# Fitting an antibody to a Pseudomonas LuxR-type domain

The site posed a mixed chemical problem: arginines and glutamates lay among nonpolar side chains and exposed loop backbone. A binder had to accommodate both signs of charge and offer hydrogen bonds to the polar groups it covered. The target was an HTH luxR-type domain-containing protein from Pseudomonas, possibly one domain of it, and the binder was an antibody Fv. All structures and binding outcomes here were computed, not measured.

Target sequence: MNIATITAGNWAGSLGRGLAPRELEATLYAANDLTAKEIARLMGITPGAVSKRLDDAKFKLGVRSIRGLVMEAFKRGLIHTFTPDPQQQNSDCEGVFLA

Starting design: VH: EVQLQESGPSLVKPSQTLSLTCSVTGDSDDDYEWSWIRKFPGNKLEYMGYIDGEGDIGYHPSLKSRISITRDTSKNQYYLQLNSVTTEDTATYYCARLSDDYWGQGTSVTVSS VL: DIVLTQSPATLSVTPGDSVSLSCRASQSIINNLHWYQQKSHESPRLLIKYASTLESGIPSRFSGSGSGTDFTLSINSVETEDFGMYFCQQRRSRLRTFGGGTKLEIK

Backbone model:
């Protein structure tokens, strides 16, 4: 019954790989550079609830900041870029990006 | 396990106030946003407004002068008031927790003389 | 406010046909477009969340695509239980808006 992935903008995330569904969802929106208030609006929960989910995700991944959370989730393969075009990734100094 | 149920009058006279209650069982968490939505006879849905556990509220602009959404956390109930109703307010009214797709069964309200 | 325009208003099909329903937003909503089904005398039911993610328990003949302003719900091989109303909803703002709906009816 597990849903394999969810998508938010240019990012996709894998369910069942260490983050709870709402933690993963909030992390994907943070990867789209949204604030907790904007994320709350999208998820239909309170900004306080978003902050709790992000804090839990940070704790689970051993990081201290939202930037750290997104980078560590990407590094572990919990989230990845979603592109409609199979263009190649750029160099390490630019990281992963979508066309 | 979460259940929502709308209750209130099925018939309201024009110019009166429509008052509806959404009763929630199976969850008392303050993390959620709760919405009121109505469906008109022509199968059109209108998002009326919301209230969340932090007390934030928002109303559809067309209803802003007539609508009030409130809550009683001790009873786990959410309330809709719509003042000065007209026949155009005849609809089925739903409460919903949209974040995880819980809806009440809806309550049909007719505004008629 | 964000206006969602659904087309067509009505779609008459025979079971087994494949169909696509359109929803267009007045401004970008990223992927915050959700699809609901509502059958007669029932509450709305979520089918697709975030433009393309199938809700748990929804048959795989339903799929969603699009981002930004232009979104599509596809039903591969319509079944008799699929007839009813289909609504798109945006969640970019807490003042959610619905599209005008598409009625899927038997030909």
């Amino acid at each position: 019954m597990n849903i394999a992935t969810i998508t938010a903008g240019n990012w996709a995330g894998s369910l069942g790989r260490g983050l709870a569904p709402r933690e993963l969802e909030a992390t994907l929106y943070a990867a789209n550079d949204l604030t907790a208030k904007e994320i709350a609006r999208l998820m239909g929960i309170t900004p306080g609830a978003v902050s709790k989910r992000l804090d839990d995700a940070k704790f689970k991944l051993g990081v201290r900041s939202i930037r750290g959370l997104v980078m560590e989730a990407f590094k572990r393969g919990l989230i990845h870029t979603f592109t409609p075009d199979p263009q190649q990734q750029n160099s390490d100094c630019e990281g992963v990006f979508l066309a | 396990e979460v259940q929502l149920q709308e209750s209130g009058p099925s018939l309201v006279k024009p110019s009166q106030t429509l008052s509806l209650t959404c009763s929630v069982t199976g969850d008392s968490d303050d993390d959620y946003e709760w919405s009121w939505i109505r469906k008109f006879p022509g199968n059109k849905l209108e998002y009326m407004g919301y209230i969340d556990g932090e007390g934030d509220i928002g109303y559809h602009p067309s209803l802003k002068s007539r609508i009030s959404i409130t809550r009683d956390t001790s009873k786990n109930q959410y309330y809709l008031q719509l003042n000065s109703v007209t026949t155009e307010d005849t609809a089925t009214y739903y409460c919903a927790r949209l974040s995880d797709d819980y809806w009440g069964q809806g309550t049909s309200v007719t505004v008629s003389s | 406010d964000i206006v969602l325009t659904q087309s067509p208003a009505t779609l008459s099909v025979t079971p087994g046909d494949s169909v696509s329903l359109s929803c267009r937003a007045s401004q970008s909503i990223i992927n915050n477009l959700h699809w609901y089904q509502q059958k007669s005398h029932e509450s709305p039911r979520l089918l697709i969340k975030y433009a393309s993610t199938l809700e748990s328990g929804i048959p795989s003949r339903f799929s969603g695509s699009g981002s930004g302003t232009d979104f599509t719900l596809s039903i591969n091989s319509v079944e008799t239980e699929d007839f009813g109303m289909y609504f798109c909803q945006q969640r970019r703002s807490r003042l959610r808006t619905f599209g005008g709906g598409t009625k899927l009816e038997i030909k």

Numbering ran sequentially along each chain, without an antibody numbering scheme. Each candidate was built on and compared with the baseline, the best design up to that point.

## Light-chain R91E/R94L

In CDR-L3, R91 grazed target R41 and L42, while R94 packed against target R41. Predicted affinity fell with both replaced. No reliable pose emerged, so the effects of reversing one charge and removing another could not be separated.

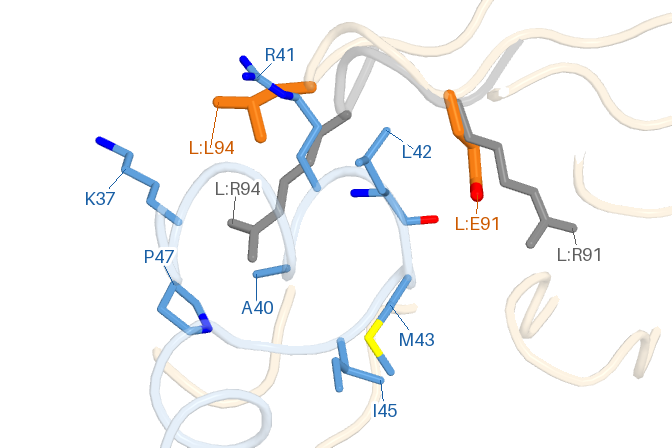
Light-chain R91E/R94L superimposed near target R41 and L42, with old side chains gray, new ones orange and target residues blue. Throughout, dashed lines are the polar contacts of just the one model drawn; the discussion ignores those that don't recur across predictions.

## Light-chain R91D

This candidate changed only R91, with its faint contact to target R41 and L42. Predicted affinity fell, and the binding geometry was uncertain. An acid near a target arginine might have seemed complementary, but the long light-chain side chain perhaps supported its own loop in a way aspartate could not.

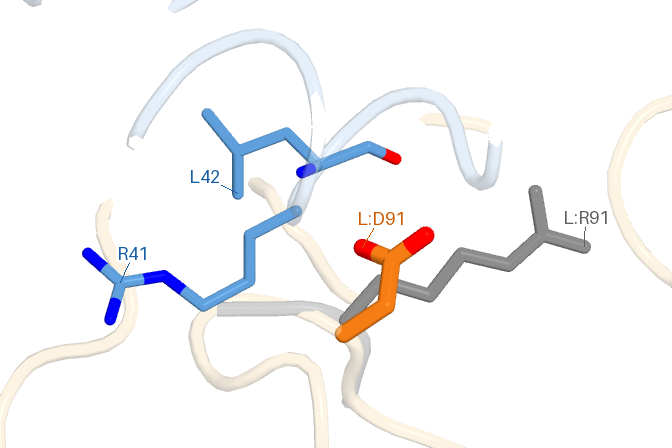
Light-chain R91D superimposed beside target R41 and L42.

## Light-chain Y50F/R91K

Y50 in CDR-L2 hydrogen-bonded to target E25 and packed on E25 and Y29; R91 brushed target R41 and L42. The pair lowered predicted affinity and left no dependable pose. Keeping an aromatic ring and a positive charge was not enough, though either the lost hydroxyl or the lost guanidinium could have been responsible.

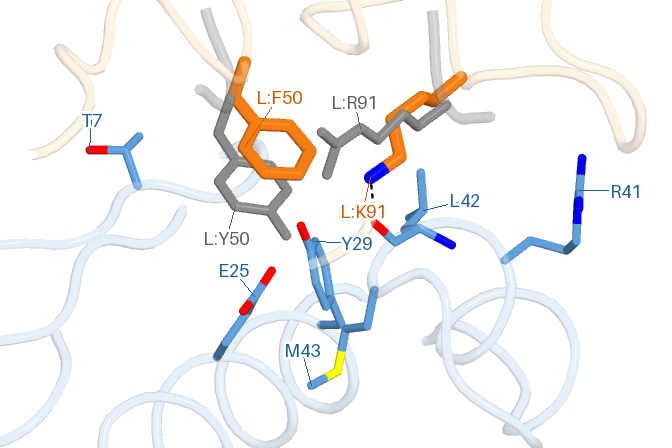
Light-chain Y50F/R91K near target E25, Y29, R41 and L42.

## Heavy-chain S99W/D100W

Both CDR-H3 residues engaged target R22, S99 through a hydrogen bond and D100 through a salt bridge. S99 also rested on target G44. With two tryptophans, predicted affinity dropped. The complex could not be placed with confidence; plausibly, the rings crowded the site while removing two polar partners of the arginine.

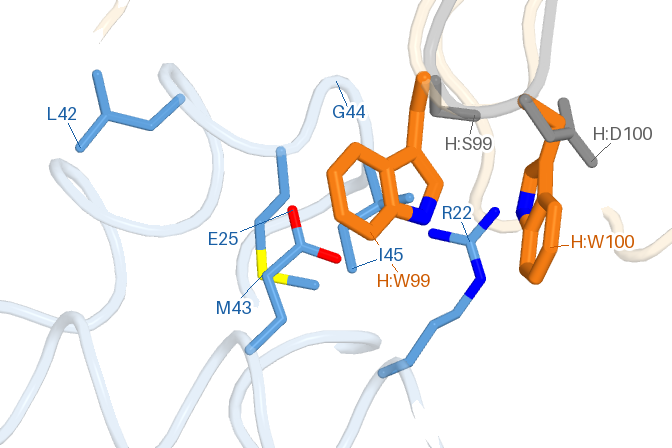
Heavy-chain S99W/D100W superimposed near target R22, M43 and G44.

## Heavy-chain S99T and light-chain R91S

Heavy-chain S99 contacted target R22 and G44, and light-chain R91 lay at the edge of target R41 and L42. A fall in predicted affinity followed, without a trustworthy pose. Threonine kept the hydroxyl but added a methyl, while serine removed most of the arginine side chain. Either might have disturbed the fit.

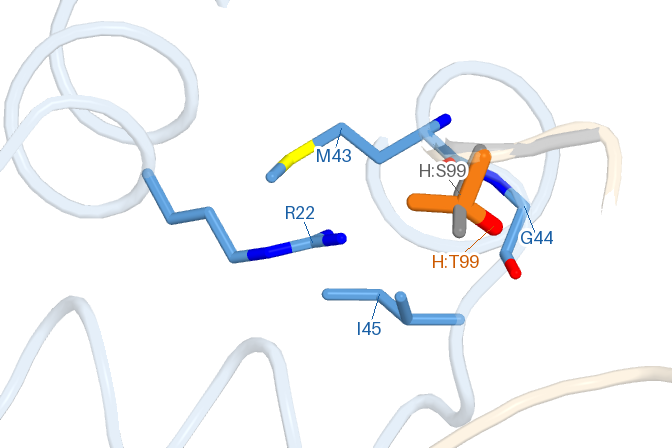
Heavy-chain S99T superimposed near target R22, M43 and G44.

## Heavy-chain E54L and light-chain S56T

Heavy-chain E54 in CDR-H2 packed on target T46 and hydrogen-bonded to it and to the G48 backbone. Light-chain S56 had no lasting target contact. Predicted affinity declined, and the pose was unresolved. Leucine's inability to accept those hydrogen bonds was the likelier cause, although it was not tested alone.

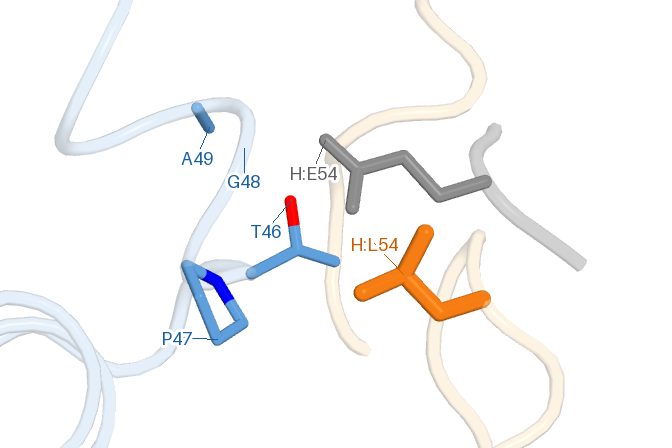
Heavy-chain E54L beside target T46, P47 and G48.

## Light-chain S93G

S93 in CDR-L3 only skimmed target R41. Predicted affinity rose when it became glycine, and this candidate became the baseline. G93 made no steady contact, the pose shifted, and light-chain N32 lost its packing on target L42. The contacts did not explain the gain; added backbone freedom may have let the loop settle differently.

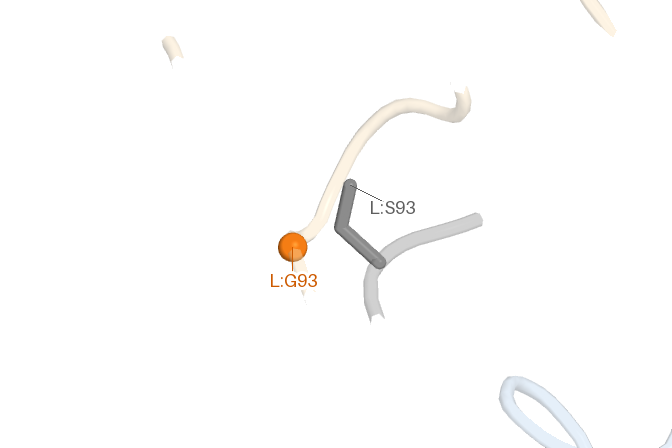
Light-chain S93G with the two designs superimposed and no target residue close enough to draw.

## Heavy-chain G53R/D56Q

In CDR-H2, G53 lightly touched target T46, and D56 lightly touched target R41. Predicted affinity fell sharply, with no credible pose. The pair added bulk and made the loop more positive near target K37 and R41, so crowding or repulsion could have contributed.

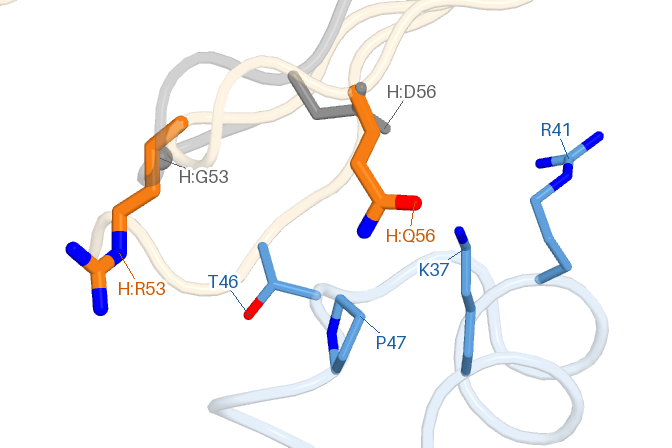
Heavy-chain G53R/D56Q near target K37, R41, T46 and P47.

## Heavy-chain D52F and light-chain I30E

Heavy-chain D52 packed against target T46, and light-chain I30 in CDR-L1 against target G9. Together the changes caused a large fall in predicted affinity. No pose was firm enough to interpret. One put a ring in place of a small acid and the other put a charge at a nonpolar contact, both possible mismatches.

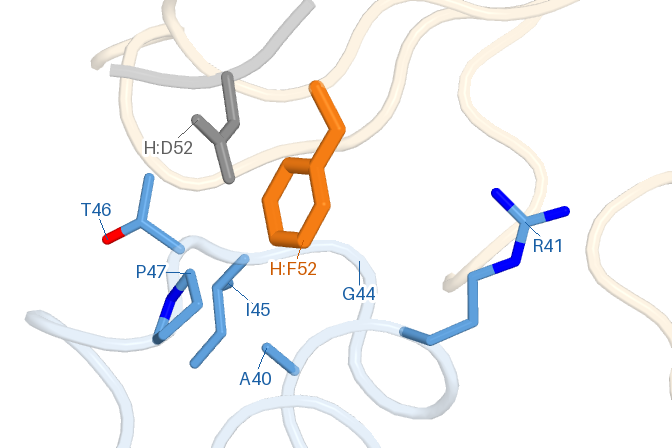
Heavy-chain D52F near target G44, I45, T46 and P47.

## Heavy-chain S99W

In this baseline, S99 packed on target G44. Tryptophan alone sent predicted affinity steeply down and gave no settled pose. With D100 retained, the loss could be assigned to position 99, where the target backbone probably left little room for a large side chain.

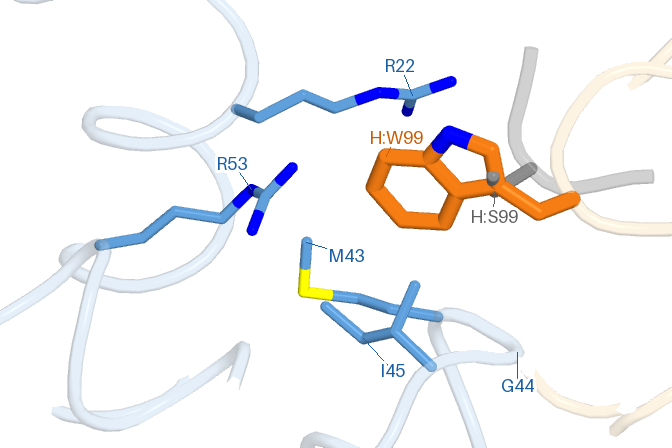
Heavy-chain S99W near target R22, M43 and G44.

## Heavy-chain D30Y and light-chain Y50N

Heavy-chain D30 in CDR-H1 grazed target T46. Light-chain Y50 hydrogen-bonded to target E25 and Y29 and packed on E25. Predicted affinity rose, and both changes were carried forward.

Heavy-chain Y30 still only grazed T46, while light-chain N50 sat loosely by target T7, E25 and Y29. Light-chain K49 gained a salt bridge to target E25, and heavy-chain D31 lost one to target R53. The smaller asparagine may have let the lysine reach E25, but neither change could be credited alone.

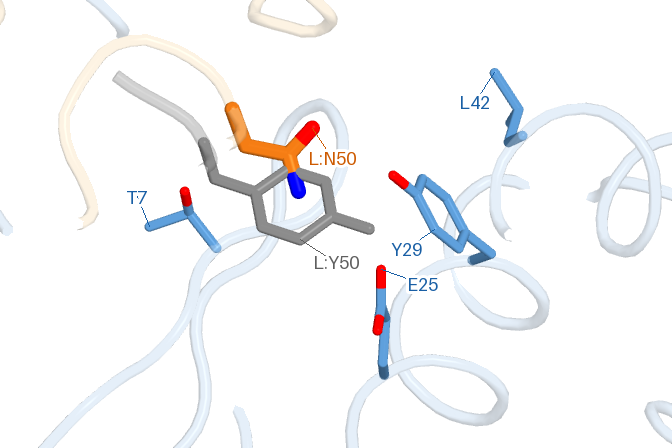
Light-chain Y50N near target T7, E25 and Y29.

## Light-chain N32L/R96T

N32 in CDR-L1 hydrogen-bonded to target Y29 and packed on L42. R96 in CDR-L3 packed on target R41 and hydrogen-bonded to its backbone, bringing two positive charges close together. The pair raised predicted affinity and became the baseline.

Light-chain L32 packed on target A8 and L42, and T96 hydrogen-bonded to target R41. Heavy-chain E33 gained packing on R41 and heavy-chain S99 gained hydrogen bonds to target R22, while light-chain R94 lost its backbone bond to R41. Better nonpolar packing and relief of repulsion were both reasonable explanations, with their shares unknown.

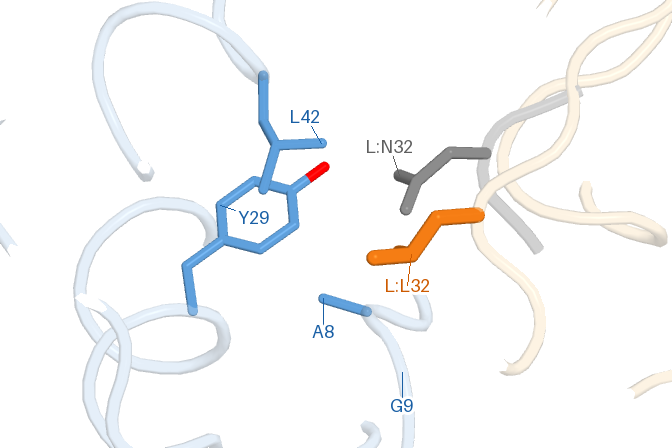
Light-chain N32L near target A8, Y29 and L42.

## Heavy-chain E54D

E54 still packed on target T46 and hydrogen-bonded to T46 and the G48 backbone. Shortening it by one methylene made predicted affinity fall steeply. D54 kept the packing but neither hydrogen bond. Heavy-chain S99 also lost bonds to target R22 and the M43 backbone, and light-chain N31 lost one to target T7. Taken with the leucine candidate, this suggested that the position needed both a hydrogen-bond acceptor and enough reach.

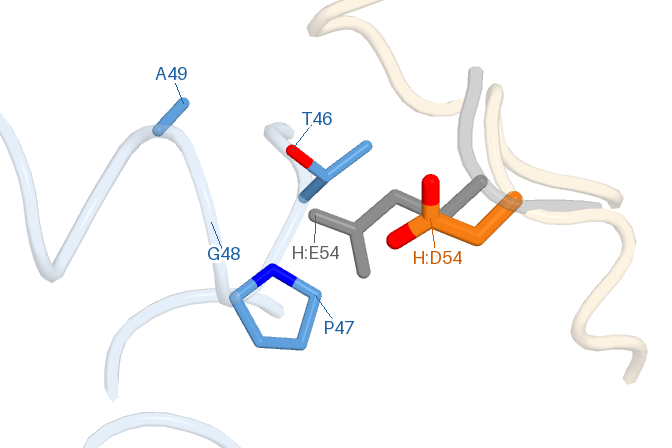
Heavy-chain E54D beside target T46, P47 and G48.

## Light-chain I30T/K49W

I30 packed on target G9. The framework residue K49 formed a salt bridge with target E25 but also lay near the like-charged target R22. Predicted affinity was much lower for this candidate.

T30 barely reached G9, and W49 packed on target I6 and E25. Heavy-chain S99 lost bonds to target R22 and M43, and light-chain R92 lost its salt bridge to target E38. The new aromatic packing apparently did not repay the combined losses.

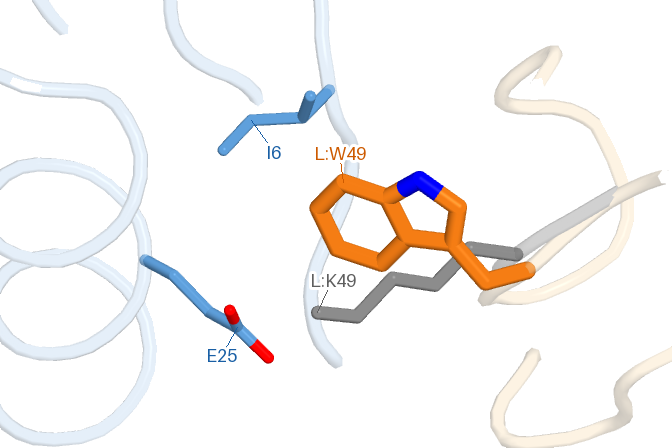
Light-chain K49W near target I6 and E25, with the two designs superimposed.

## Heavy-chain D31G/S99Q

D31 in CDR-H1 shared a backbone hydrogen bond with target T46, packed on A49 and, in this baseline, again formed a salt bridge with R53. S99 hydrogen-bonded to target R22 and the M43 backbone and packed on G44. Predicted affinity fell heavily, and no pose could be trusted. Glycine removed a carboxylate, and glutamine enlarged a seemingly tight position; either might have sufficed.

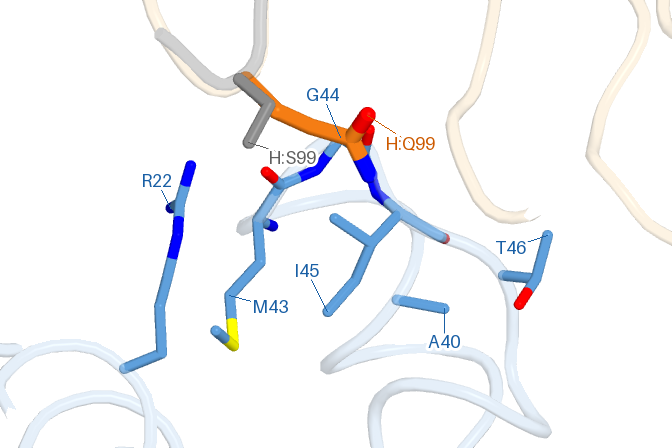
Heavy-chain S99Q superimposed near target R22, M43 and G44.

## Heavy-chain G53A and light-chain L32E

Heavy-chain G53 just touched target T46, and light-chain L32 packed on target A8 and L42. The result was a large drop in predicted affinity.

A53 remained marginal. E32 hydrogen-bonded to the target G9 backbone and Y29 and packed on Y29, but left A8 and L42. Heavy-chain S99 lost bonds to target R22 and M43, while light-chain K49 no longer sat close to R22. The new polar contacts probably made a poor exchange for leucine's packing, though alanine could also have strained CDR-H2.

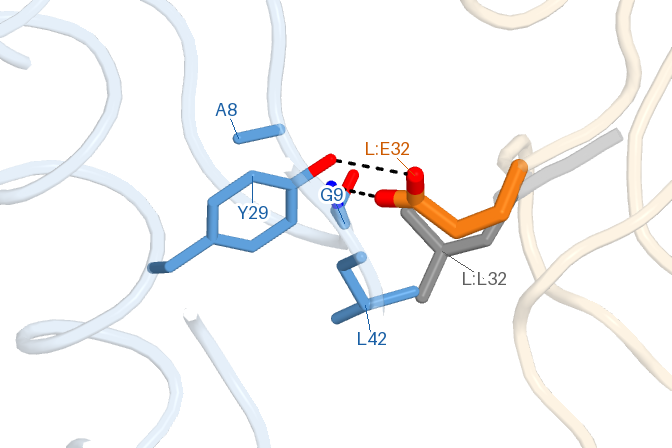
Light-chain L32E near target A8, G9, Y29 and L42.

## The overall best design

The best design combined heavy-chain D30Y with light-chain N32L/Y50N/S93G/R96T. Its predicted affinity was far above that of the start, and its modelled interface was moderately confident.

Final design: VH: EVQLQESGPSLVKPSQTLSLTCSVTGDSDYDYEWSWIRKFPGNKLEYMGYIDGEGDIGYHPSLKSRISITRDTSKNQYYLQLNSVTTEDTATYYCARLSDDYWGQGTSVTVSS VL: DIVLTQSPATLSVTPGDSVSLSCRASQSIINLLHWYQQKSHESPRLLIKNASTLESGIPSRFSGSGSGTDFTLSINSVETEDFGMYFCQQRRGRLTTFGGGTKLEIK

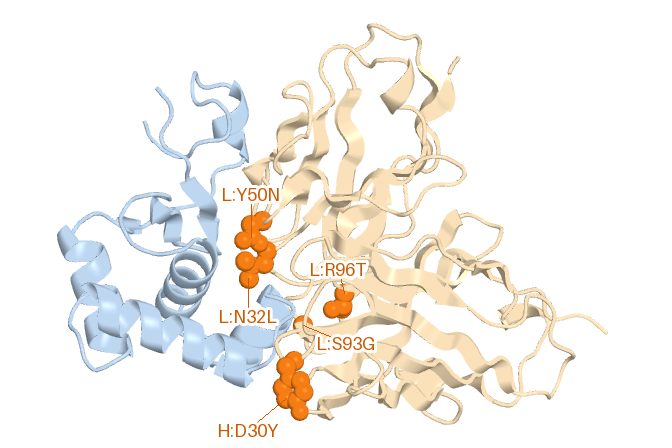
The whole final complex, with the target pale blue, the binder pale orange and side chains that differ from the start as orange spheres.

## What the predictions favored for this target

On the heavy chain, the predictions favored precise polar contacts around target G44 to G48. The clearest preferences, each supported by a single change, were glutamate at 54, long enough to reach target T46 and G48, and a small residue at 99, where serine met target R22, M43 and G44. Heavy-chain D31 and E33 supplied backbone hydrogen bonds and acids for target R53 and R41, with Y32, Y50 and D52 adding packing.

On the light chain, the favored design placed nonpolar I30 and L32 against target A8, G9 and L42, with N31 and N50 hydrogen-bonding around target T7 and Y29. Light-chain K49 and R92 paired with target E25 and E38, and neutral T96 met target R41. Much of this evidence came from paired changes. Single changes supported glycine at light-chain 93 and arginine over aspartate at 91, where R91 finally packed on target L42 and bonded to its backbone.

The predictions argued against bulk at heavy-chain 99, a shorter or nonpolar residue at heavy-chain 54, and replacing light-chain R91. More tentatively, they disfavored acids at light-chain 30 and 32 and a positive charge pressed against target R41.